Nanobody variants against a PspA/IM30 family protein

The target was a PspA/IM30 family protein from Desulfatitalea, possibly a single domain of it: MGIMTRIIRLWKADVHGVMDQLEDKSLLLKQCLREMESSLKQKQSHLEHVRRTSEQLRNDLAARGKEQDRLETDLALAVRKEKDDIAKLLIRKQFALKTDADRLDRQLVQLEEEHNRLSHLLQQQQSQYDQLKIKTAAYHRQAEQQAANPMDDLTYESTSAQAPTEEEVELELLRYKETAAQGGAA

The starting binder was this nanobody, numbered straight along the chain rather than by an antibody scheme: EVQLVESGGGLVQAGGFLRLSCELRGSTFSSYAMAWFRQAPGKEREFVAGMDSNGNSKEFVKGRFTISRDNAKSTVYLQMSSLKPEDTAIYFCARLIYGSVRTSESSVDYWGRGTQVTVSS

This is the structural model for those sequences.
Amino acid sequence: MGIMTRIIRLWKADVHGVMDQLEDKSLLLKQCLREMESSLKQKQSHLEHVRRTSEQLRNDLAARGKEQDRLETDLALAVRKEKDDIAKLLIRKQFALKTDADRLDRQLVQLEEEHNRLSHLLQQQQSQYDQLKIKTAAYHRQAEQQAANPMDDLTYESTSAQAPTEEEVELELLRYKETAAQGGAA
Amino acid sequence: EVQLVESGGGLVQAGGFLRLSCELRGSTFSSYAMAWFRQAPGKEREFVAGMDSNGNSKEFVKGRFTISRDNAKSTVYLQMSSLKPEDTAIYFCARLIYGSVRTSESSVDYWGRGTQVTVSS
């Protein structure tokens, strides 16, 4: 069960009047934000692992390039000296090196594509978390003001009986994005 | 010693054209992707065009810049047409780490010293 699904269920319960206490809402939202933060940290760690592995493959390819340069220099010399047996050996080494470099390059392309996907996903999810955190803090301030001035609450009730709140819409959008990201990563 | 030797830069009027050349010396050319990057004053270096070892190209300035290569001469070219003042930059030749075109500087194996292109209005 994803974190967003739990947040949406709790928010729906609140809309139906199950959770009317403002302090109870505040505690649940803080808990949900902590869980989102933990999920983001796990995704950041995965992205860093992909980054490190890609860097290692780039270094491995660069090393193969230097070996190729050395082999090409040696081959040119062997040909000039008419050492045909040595030249043939160097050509075989060049073919083996090319096959290995081709394999590493395919692996690196795949990791570069994954890094780009994860980086875009993480950037989007971090932005959504930051926006929810700001909206949650604003909700907290409103709840503290209502606790300090309870008579204002009576005049506010009749204007809030309309369509879903912006928080509800935002949470539902985040649920869709999390579900799509998990399905897309598969 | 590996060297990338750029030539063909200079001053040109807007709407004009230039052809940059870059010869790779002392290293393997034909199995590697080659690219052009540019750096305008006060800006980060950016990818302009690249060509893989099979001759497939990727060009960010579509319709105006065309990359080509000549493996026999170990040379890559950038044909620039319809030049605009915003194209003014130092243009760098690069050999990438292997045969696929990559647009990140972290995938560059060797850099040229760069050649200045200045487009006046």
């Amino acid at each position: 069960m994803g974190i967003m699904t739990r947040i949406i269920r709790l928010w729906k319960a609140d809309v139906h009047g199950v959770m009317d206490q403002l302090e109870d809402k505040s505690l649940l939202l803080k808990q949900c934000l902590r869980e989102m933060e933990s999920s983001l940290k796990q995704k950041q760690s995965h992205l860093e692992h992909v980054r490190r592995t890609s860097e290692q493959l780039r270094n491995d390819l660069a090393a193969r390039g230097k070996e190729q340069d050395r082999l090409e220099t040696d081959l040119a010399l062997a040909v000039r000296k008419e050492k045909d047996d040595i030249a043939k050996l160097l050509i075989r080494k060049q073919f083996a090196l090319k096959t290995d470099a081709d394999r590493l390059d395919r692996q690196l392309v795949q990791l570069e594509e994954e890094h780009n996907r994860l980086s875009h996903l993480l950037q989007q999810q971090q932005s959504q978390y930051d926006q929810l955190k700001i909206k949650t803090a604003a909700y907290h301030r409103q709840a503290e003001q209502q606790a300090a001035n309870p008579m204002d609450d009576l005049t506010y009730e009749s204007t809030s009986a309309q369509a879903p709140t912006e928080e509800e819409v935002e949470l539902e959008l985040l649920r869709y994005k999390e579900t799509a990201a998990q399905g897309g990563a598969a | 010693e590996v060297q990338l030797v750029e030539s063909g830069g200079g001053l040109v009027q807007a709407g004009g054209f230039l052809r940059l050349s870059c010869e790779l010396r002392g290293s393997t050319f034909s199995s590697y992707a080659m690219a052009w990057f540019r750096q305008a004053p006060g800006k980060e270096r950016e990818f302009v065009a690249g060509m893989d070892s099979n001759g497939n190209s990727k060009e960010f300035v579509k319709g105006r810049f065309t990359i080509s290569r000549d493996n026999a001469k170990s040379t890559v070219y950038l044909q620039m047409s319809s030049l605009k003042p915003e194209d003014t930059a130092i243009y760098f030749c690069a050999r990438l780490i292997y045969g696929s075109v990559r647009t990140s500087e972290s995938s560059v194996d060797y850099w040229g010293r760069g050649t200045q292109v200045t487009v006046s209005s």

Every structure and every verdict on binding that follows came from computational prediction, not from measurement.

1. Let's talk about D109E. The binder's Asp109, in CDR3, only grazed Ala62 of the target, and the mutation lengthened it by one carbon while keeping its negative charge. It made no real difference to predicted binding. Glu109 grazed the same alanine, so the extra reach apparently found nothing to use. The starting design stayed on as the parent, the best design so far and the basis for the next variant.

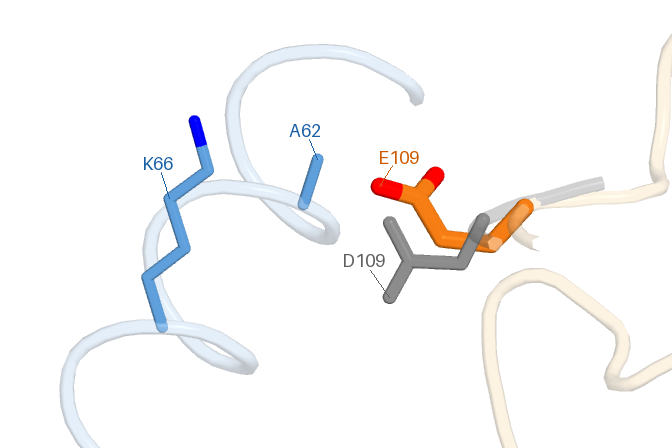
The D109E mutation is shown with the target's Ala62 and Lys66, with the old side chain in gray, the new one in orange and target residues in blue. Here and below, any dashes link polar atoms that lie close in one sampled model; the text follows the consensus of the predictions, so the two can differ.

2. G99I put a branched, hydrophobic side chain into CDR3, where the binder's Gly99 had just brushed the target's Asp105. Modeling suggested that the binder lost a great deal of affinity, and the mutation was dropped. No reliable bound arrangement emerged, so there were no new contacts to inspect. Isoleucine may have sat poorly beside the target's acidic Asp102 and Asp105, or its branching next to the backbone may have strained the loop.

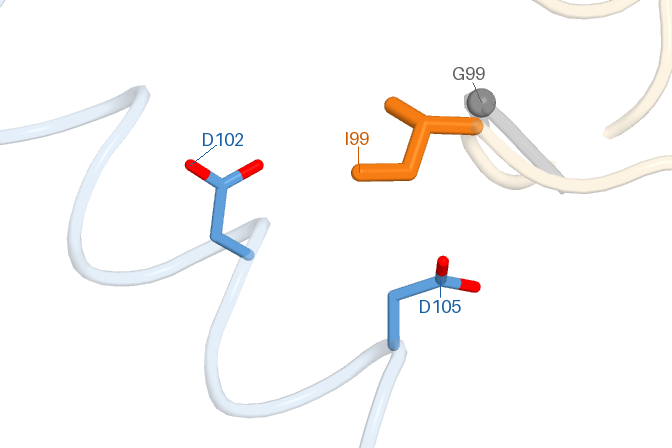
G99I is shown near the target's Asp102 and Asp105, with the variant laid onto the parent's pose.

3. Next came S27T, I97M and S106T together. The binder's Ser27, in CDR1, had hydrogen-bonded to the target's Asp69. In CDR3, Ile97 had rested against the target's Arg58 and Leu61, and Ser106 had skimmed Arg58. With these mutations, the predicted hold on the target was essentially unchanged, and the parent was kept. Each new residue repeated the contacts of the old one. Threonine still offered a hydroxyl and methionine still offered hydrophobic bulk, which probably explains why the set was tolerated.

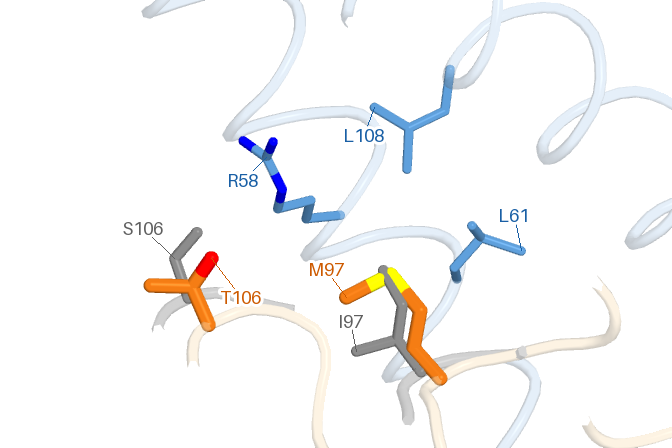
I97M and S106T are shown with the target's Arg58, Leu61 and Leu108.

4. I97A cut the binder's Ile97 back to a methyl group where it had lain against the target's Arg58 and Leu61. Predicted binding was sharply diminished, and the mutation was discarded. The model could no longer place the nanobody with confidence. Since methionine had been accepted here as part of variant 3, the likely requirement was enough nonpolar bulk to cover the leucine and the carbon stem of the arginine.

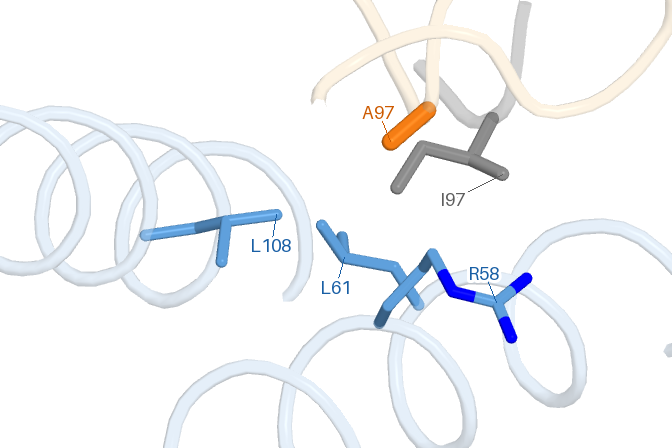
I97A is shown with the target's Arg58, Leu61 and Leu108.

5. Now consider S100M, which removed the hydroxyl from the binder's Ser100, a CDR3 residue hydrogen-bonded to the target's Asp105. It hurt predicted binding, so the parent stood. Met100 leaned against Asp105 and bonded to it through the backbone, but the whole pose shifted. The binder's Ser27 lost its hydrogen bond to the target's Asp69, while the binder's Tyr98 lost its hydrogen bond to the target's Asp102 and its packing with Asp105. Making room for a long, nonpolar side chain seemed to cost more than it returned.

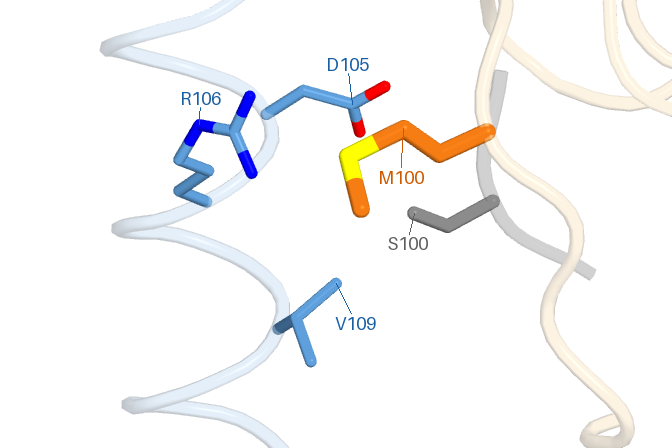
S100M is shown with the target's Asp105, Arg106 and Val109.

6. T28K placed a long, positively charged side chain in CDR1, where the binder's Thr28 had hydrogen-bonded to the target's Asp69. According to the modeling, the binder gained affinity, and this variant became the parent. Lys28 gave up the hydrogen bond and lay against the target's Glu72 instead. A positive charge plausibly suited this acidic stretch of helix, although no salt bridge appeared in this structure and the contacts alone did not clearly explain the gain.

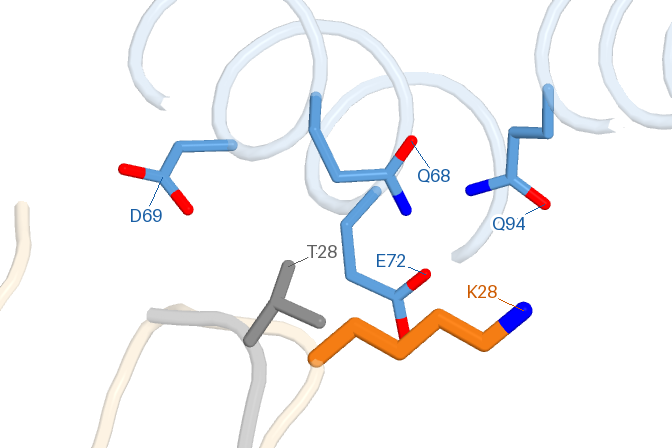
T28K is shown with the target's Gln68, Asp69, Glu72 and Gln94.

7. G99K introduced a lysine at the binder's Gly99, which had no steady contact with the target in the current parent. With this mutation, the predicted hold tightened, and Lys99 was carried forward alongside Lys28. It formed a salt bridge with the target's Asp102, while the binder's neighboring Ser100 lost its hydrogen bond to Asp105. Set beside the isoleucine of variant 2, this suggested that the position had room for a side chain, provided it was flexible and complemented the nearby negative charge.

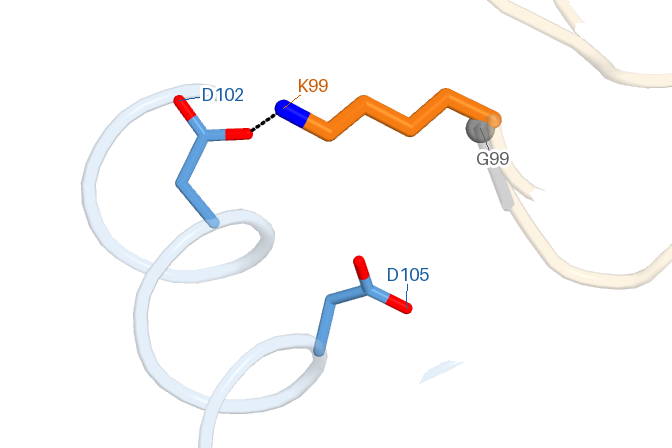
G99K is shown with the target's Asp102 and Asp105.

8. S27G took away the side chain of the binder's Ser27, which was hydrogen-bonded to the target's Asp69. Binding was diminished in the prediction, and the parent was retained. Gly27 made no steady contact, and Asp69 also lost its salt bridge with the binder's Arg95 and its contact with Val2 of the framework. The binder's Lys28 moved against Asp69, and its Arg102 gained a hydrogen bond to the backbone of the target's Asp105, but these evidently did not compensate. In this setting, the serine seemed to help organize the contacts around Asp69.

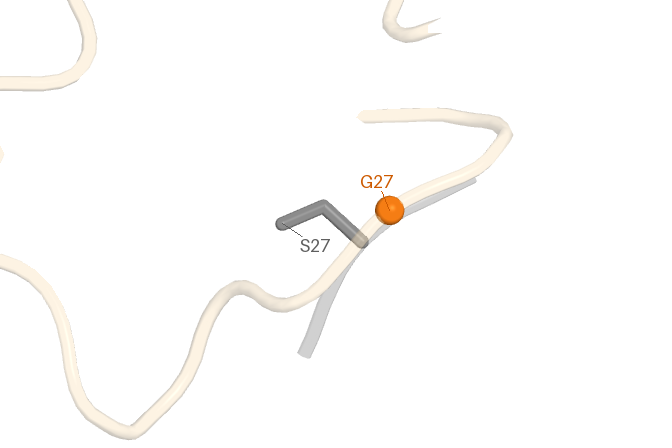
S27G is shown with the parent laid onto the variant's pose, and no target residue is near enough to be drawn.

9. Let's turn to S27G combined with S31L and Y32F, all in CDR1. The binder's Ser27 had its hydrogen bond to the target's Asp69, Ser31 had no steady partner, and Tyr32 lightly touched the target's Gly65, Gln68 and Asp69. The combination helped predicted binding, and all three mutations entered the parent. Leu31 settled against the target's Gln68 and Lys98, Phe32 lay over Gly65, and Gly27 only brushed Asp69 and Glu72. The binder's Lys28 gained a backbone hydrogen bond to Asp69 and a salt bridge with Glu72, and its Tyr98 bonded to the backbone of the target's Lys98. Because S27G alone had been unfavorable, the benefit probably involved the new hydrophobic packing, but the shares of Leu31 and Phe32 could not be separated.

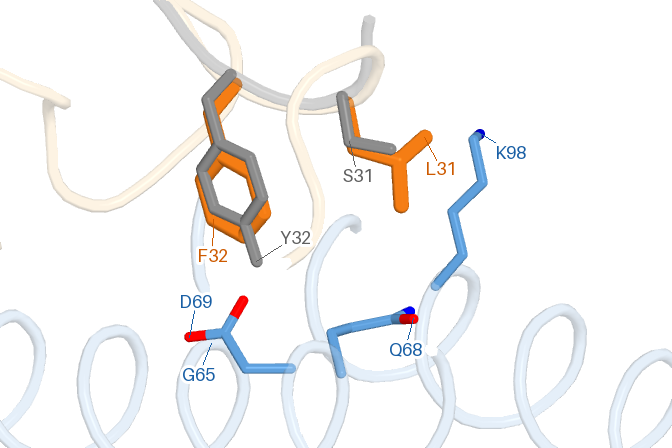
Y32F and S31L are shown with the target's Gly65, Gln68, Asp69 and Lys98.

10. L31F, I97Y and Y98F arrived together. The binder's Leu31 had contacted the target's Gln68 and Lys98, and Ile97 had contacted Arg58 and Leu61. The binder's Tyr98 had nestled among the target's Leu61, Ala101, Asp102 and Asp105, hydrogen-bonding to Asp102 and to the backbone of Lys98. Modeling suggested a loss of affinity, and none of the three was kept. Phe31 extended its contacts to the target's Gln94 and Phe95, and Tyr97 traded Arg58 for Ala62. Phe98 kept only Leu61 and Asp105 and made neither hydrogen bond, while the binder's Arg102 no longer packed against the target's Glu112. The missing tyrosine hydroxyl was a plausible cause, though no variant tested it alone.

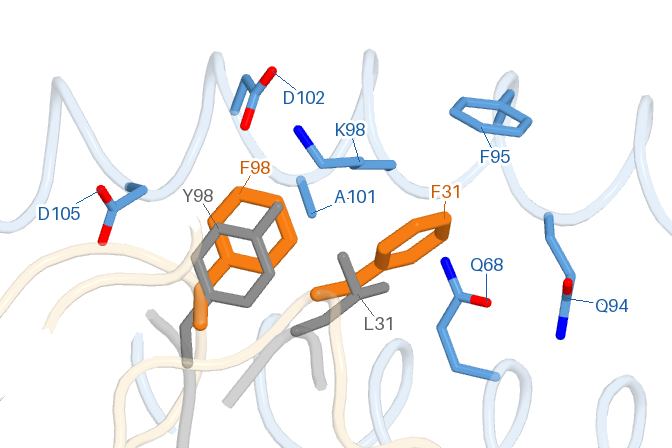
Y98F and L31F are shown with the target's Gln68, Gln94, Phe95, Lys98, Ala101, Asp102 and Asp105.

11. G27W put the largest side chain where the binder's Gly27 had only skimmed the target's Asp69 and Glu72. With tryptophan, the modeled hold loosened, so glycine stayed. Trp27 spread across the target's Asp69, Glu72 and Thr73, and the binder's Ser100 recovered its bond to Asp105. However, the binder lost Val2's contact with Asp69 and the backbone-mediated hydrogen bonds made by Lys28 and Tyr98. The ring appeared to gain surface at the expense of better-placed interactions.

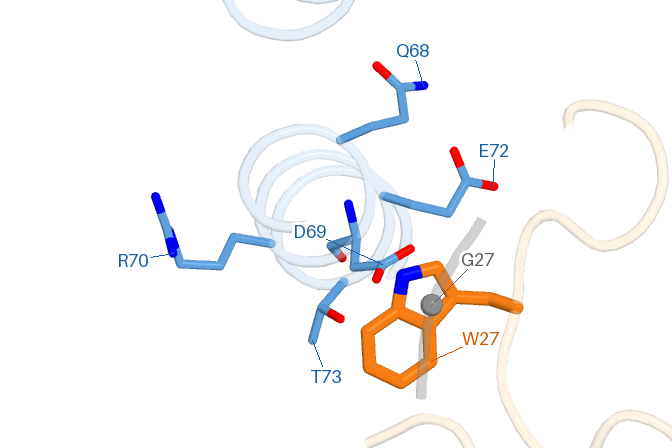
G27W is shown with the target's Gln68, Asp69, Arg70, Glu72 and Thr73.

12. S106D added a negative charge at the binder's Ser106, which made only glancing contact with the target's Arg58. Predicted binding was preserved at about the same level, and the parent did not change. Asp106 came to rest against Arg58 but formed no salt bridge. Opposite charges at this probably exposed edge seemed to offer little simply by being neighbors.

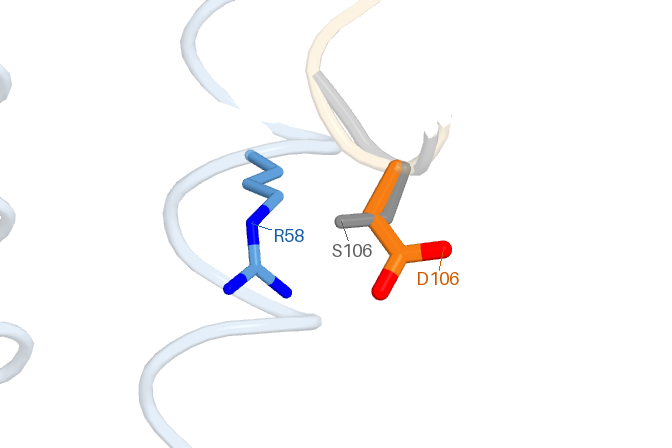
S106D is shown with the target's Arg58.

13. Take F32R, R95N and S106K as a group. The binder's Phe32 had covered the target's Gly65, Arg95 in CDR3 had formed a salt bridge with the target's Asp69, and Ser106 had grazed Arg58. The group badly hurt predicted binding and was set aside. No trustworthy complex was obtained. Losing the flat ring, removing the salt bridge and placing a positive charge near Arg58 could each have contributed, and this variant could not distinguish among them.

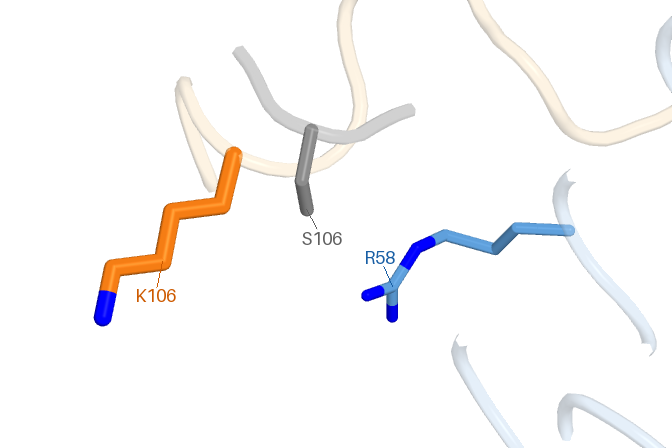
S106K is shown with the target's Arg58.

14. F32D replaced the binder's Phe32, whose ring lay over the target's Gly65, with a short acidic side chain. In the model, the binder lost affinity, and phenylalanine was retained. Asp32 found no steady partner, and the binder's Lys28 and Tyr98 lost their backbone-mediated hydrogen bonds. CDR3 also rearranged, with Ile97 moving from the target's Arg58 to Ala62 and Tyr98 engaging Arg58. A glycine leaves an open patch on a helix, which a ring could presumably cover far better than a carboxylate close to the target's Asp69.

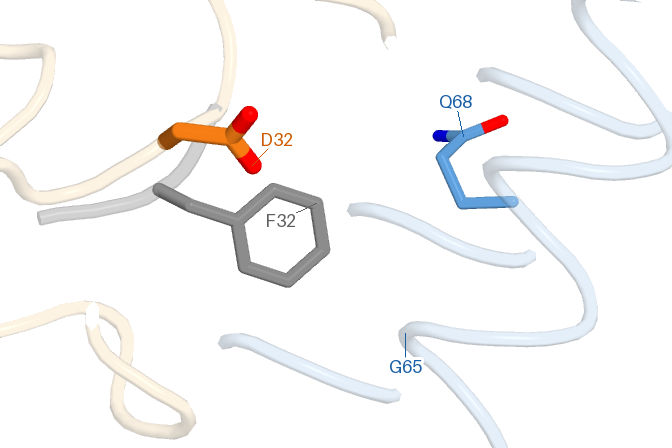
F32D is shown with the target's Gly65 and Gln68.

15. K28T restored the original threonine in place of the binder's Lys28, which had a backbone hydrogen bond to the target's Asp69 and both packing and a salt bridge with Glu72. With this reversal, the predicted hold was about the same, and the parent kept its lysine. Thr28 bonded to Asp69 through both side chain and backbone and leaned on the target's Gln68. Some contacts elsewhere slipped, including the binder's Leu31 against the target's Lys98. The advantage of lysine in variant 6 therefore seemed to depend on its surroundings; in the remodeled binder, either residue served.

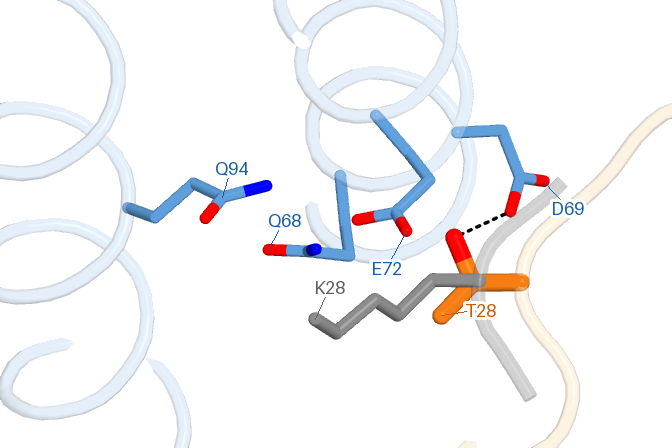
K28T is shown with the target's Gln68, Asp69, Glu72 and Gln94.

16. R95H exchanged the binder's Arg95, salt-bridged to the target's Asp69, for a shorter and mostly uncharged histidine. Predicted binding was greatly diminished, and the mutation was rejected. His95 made no steady contact, and the pose shifted. The binder's Val2 and Lys28 lost their contacts at Asp69 and Glu72, while Lys28, Leu31 and Phe32 slid along the helix to the target's Gly65, Arg64 and Leu61, respectively. Arginine's reach and charge apparently kept the nanobody in register, which could also account for part of the result in variant 13.

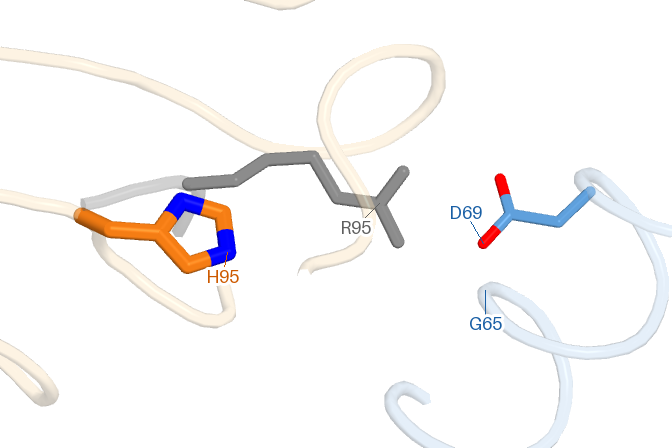
R95H is shown with the target's Gly65 and Asp69.

The best design overall was variant 9, carrying S27G, T28K, S31L, Y32F and G99K. It was predicted to bind far better than the starting nanobody, with a confidently modeled interface.

Its sequence was: EVQLVESGGGLVQAGGFLRLSCELRGGKFSLFAMAWFRQAPGKEREFVAGMDSNGNSKEFVKGRFTISRDNAKSTVYLQMSSLKPEDTAIYFCARLIYKSVRTSESSVDYWGRGTQVTVSS

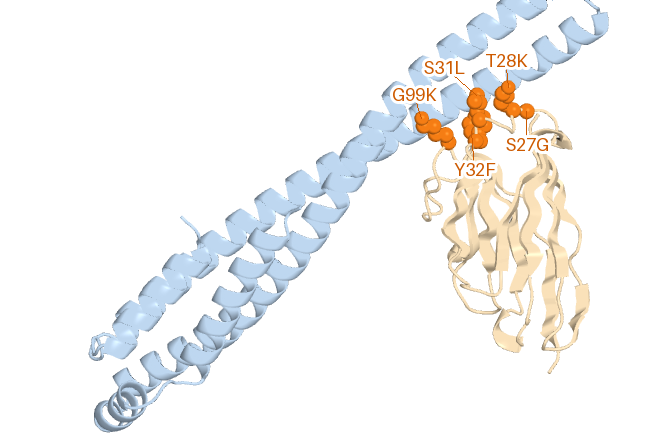
The whole final complex is shown with the target in pale blue, the binder in pale orange and the side chains that differ from the start as orange spheres.

So what did this target want? The predictions favored a binder that met the acidic residues on its helices with long, positive side chains. The clearest case was the binder's Arg95, paired with the target's Asp69. The binder's Lys99 paired usefully with Asp102, and its Arg102, though never varied, bridged the target's Asp105 and Glu112 while lying against Leu108. At binder position 28, either a lysine reaching Glu72 or a threonine bonding to Asp69 suited the final design.

Between those charges, the predictions favored well-fitted nonpolar surface. That meant isoleucine or a similarly bulky methionine at binder position 97, against the target's Arg58 and Leu61, and phenylalanine at 32, over Gly65. Leucine at 31, against the target's Gln68 and Lys98, belonged to the same favorable set as Phe32. The binder's Tyr98 supplied both a ring and hydrogen bonds and looked worth keeping.

The predictions argued against shortening and neutralizing the binder's Arg95, shrinking Ile97, or placing an acid at 32, isoleucine at 99 or methionine at 100. Position 27 was best kept small, with glycine favored only in the company of Leu31 and Phe32. The modest changes tried at binder positions 106 and 109 offered little, and added bulk was no help when it displaced the hydrogen bonds and salt bridges already in place.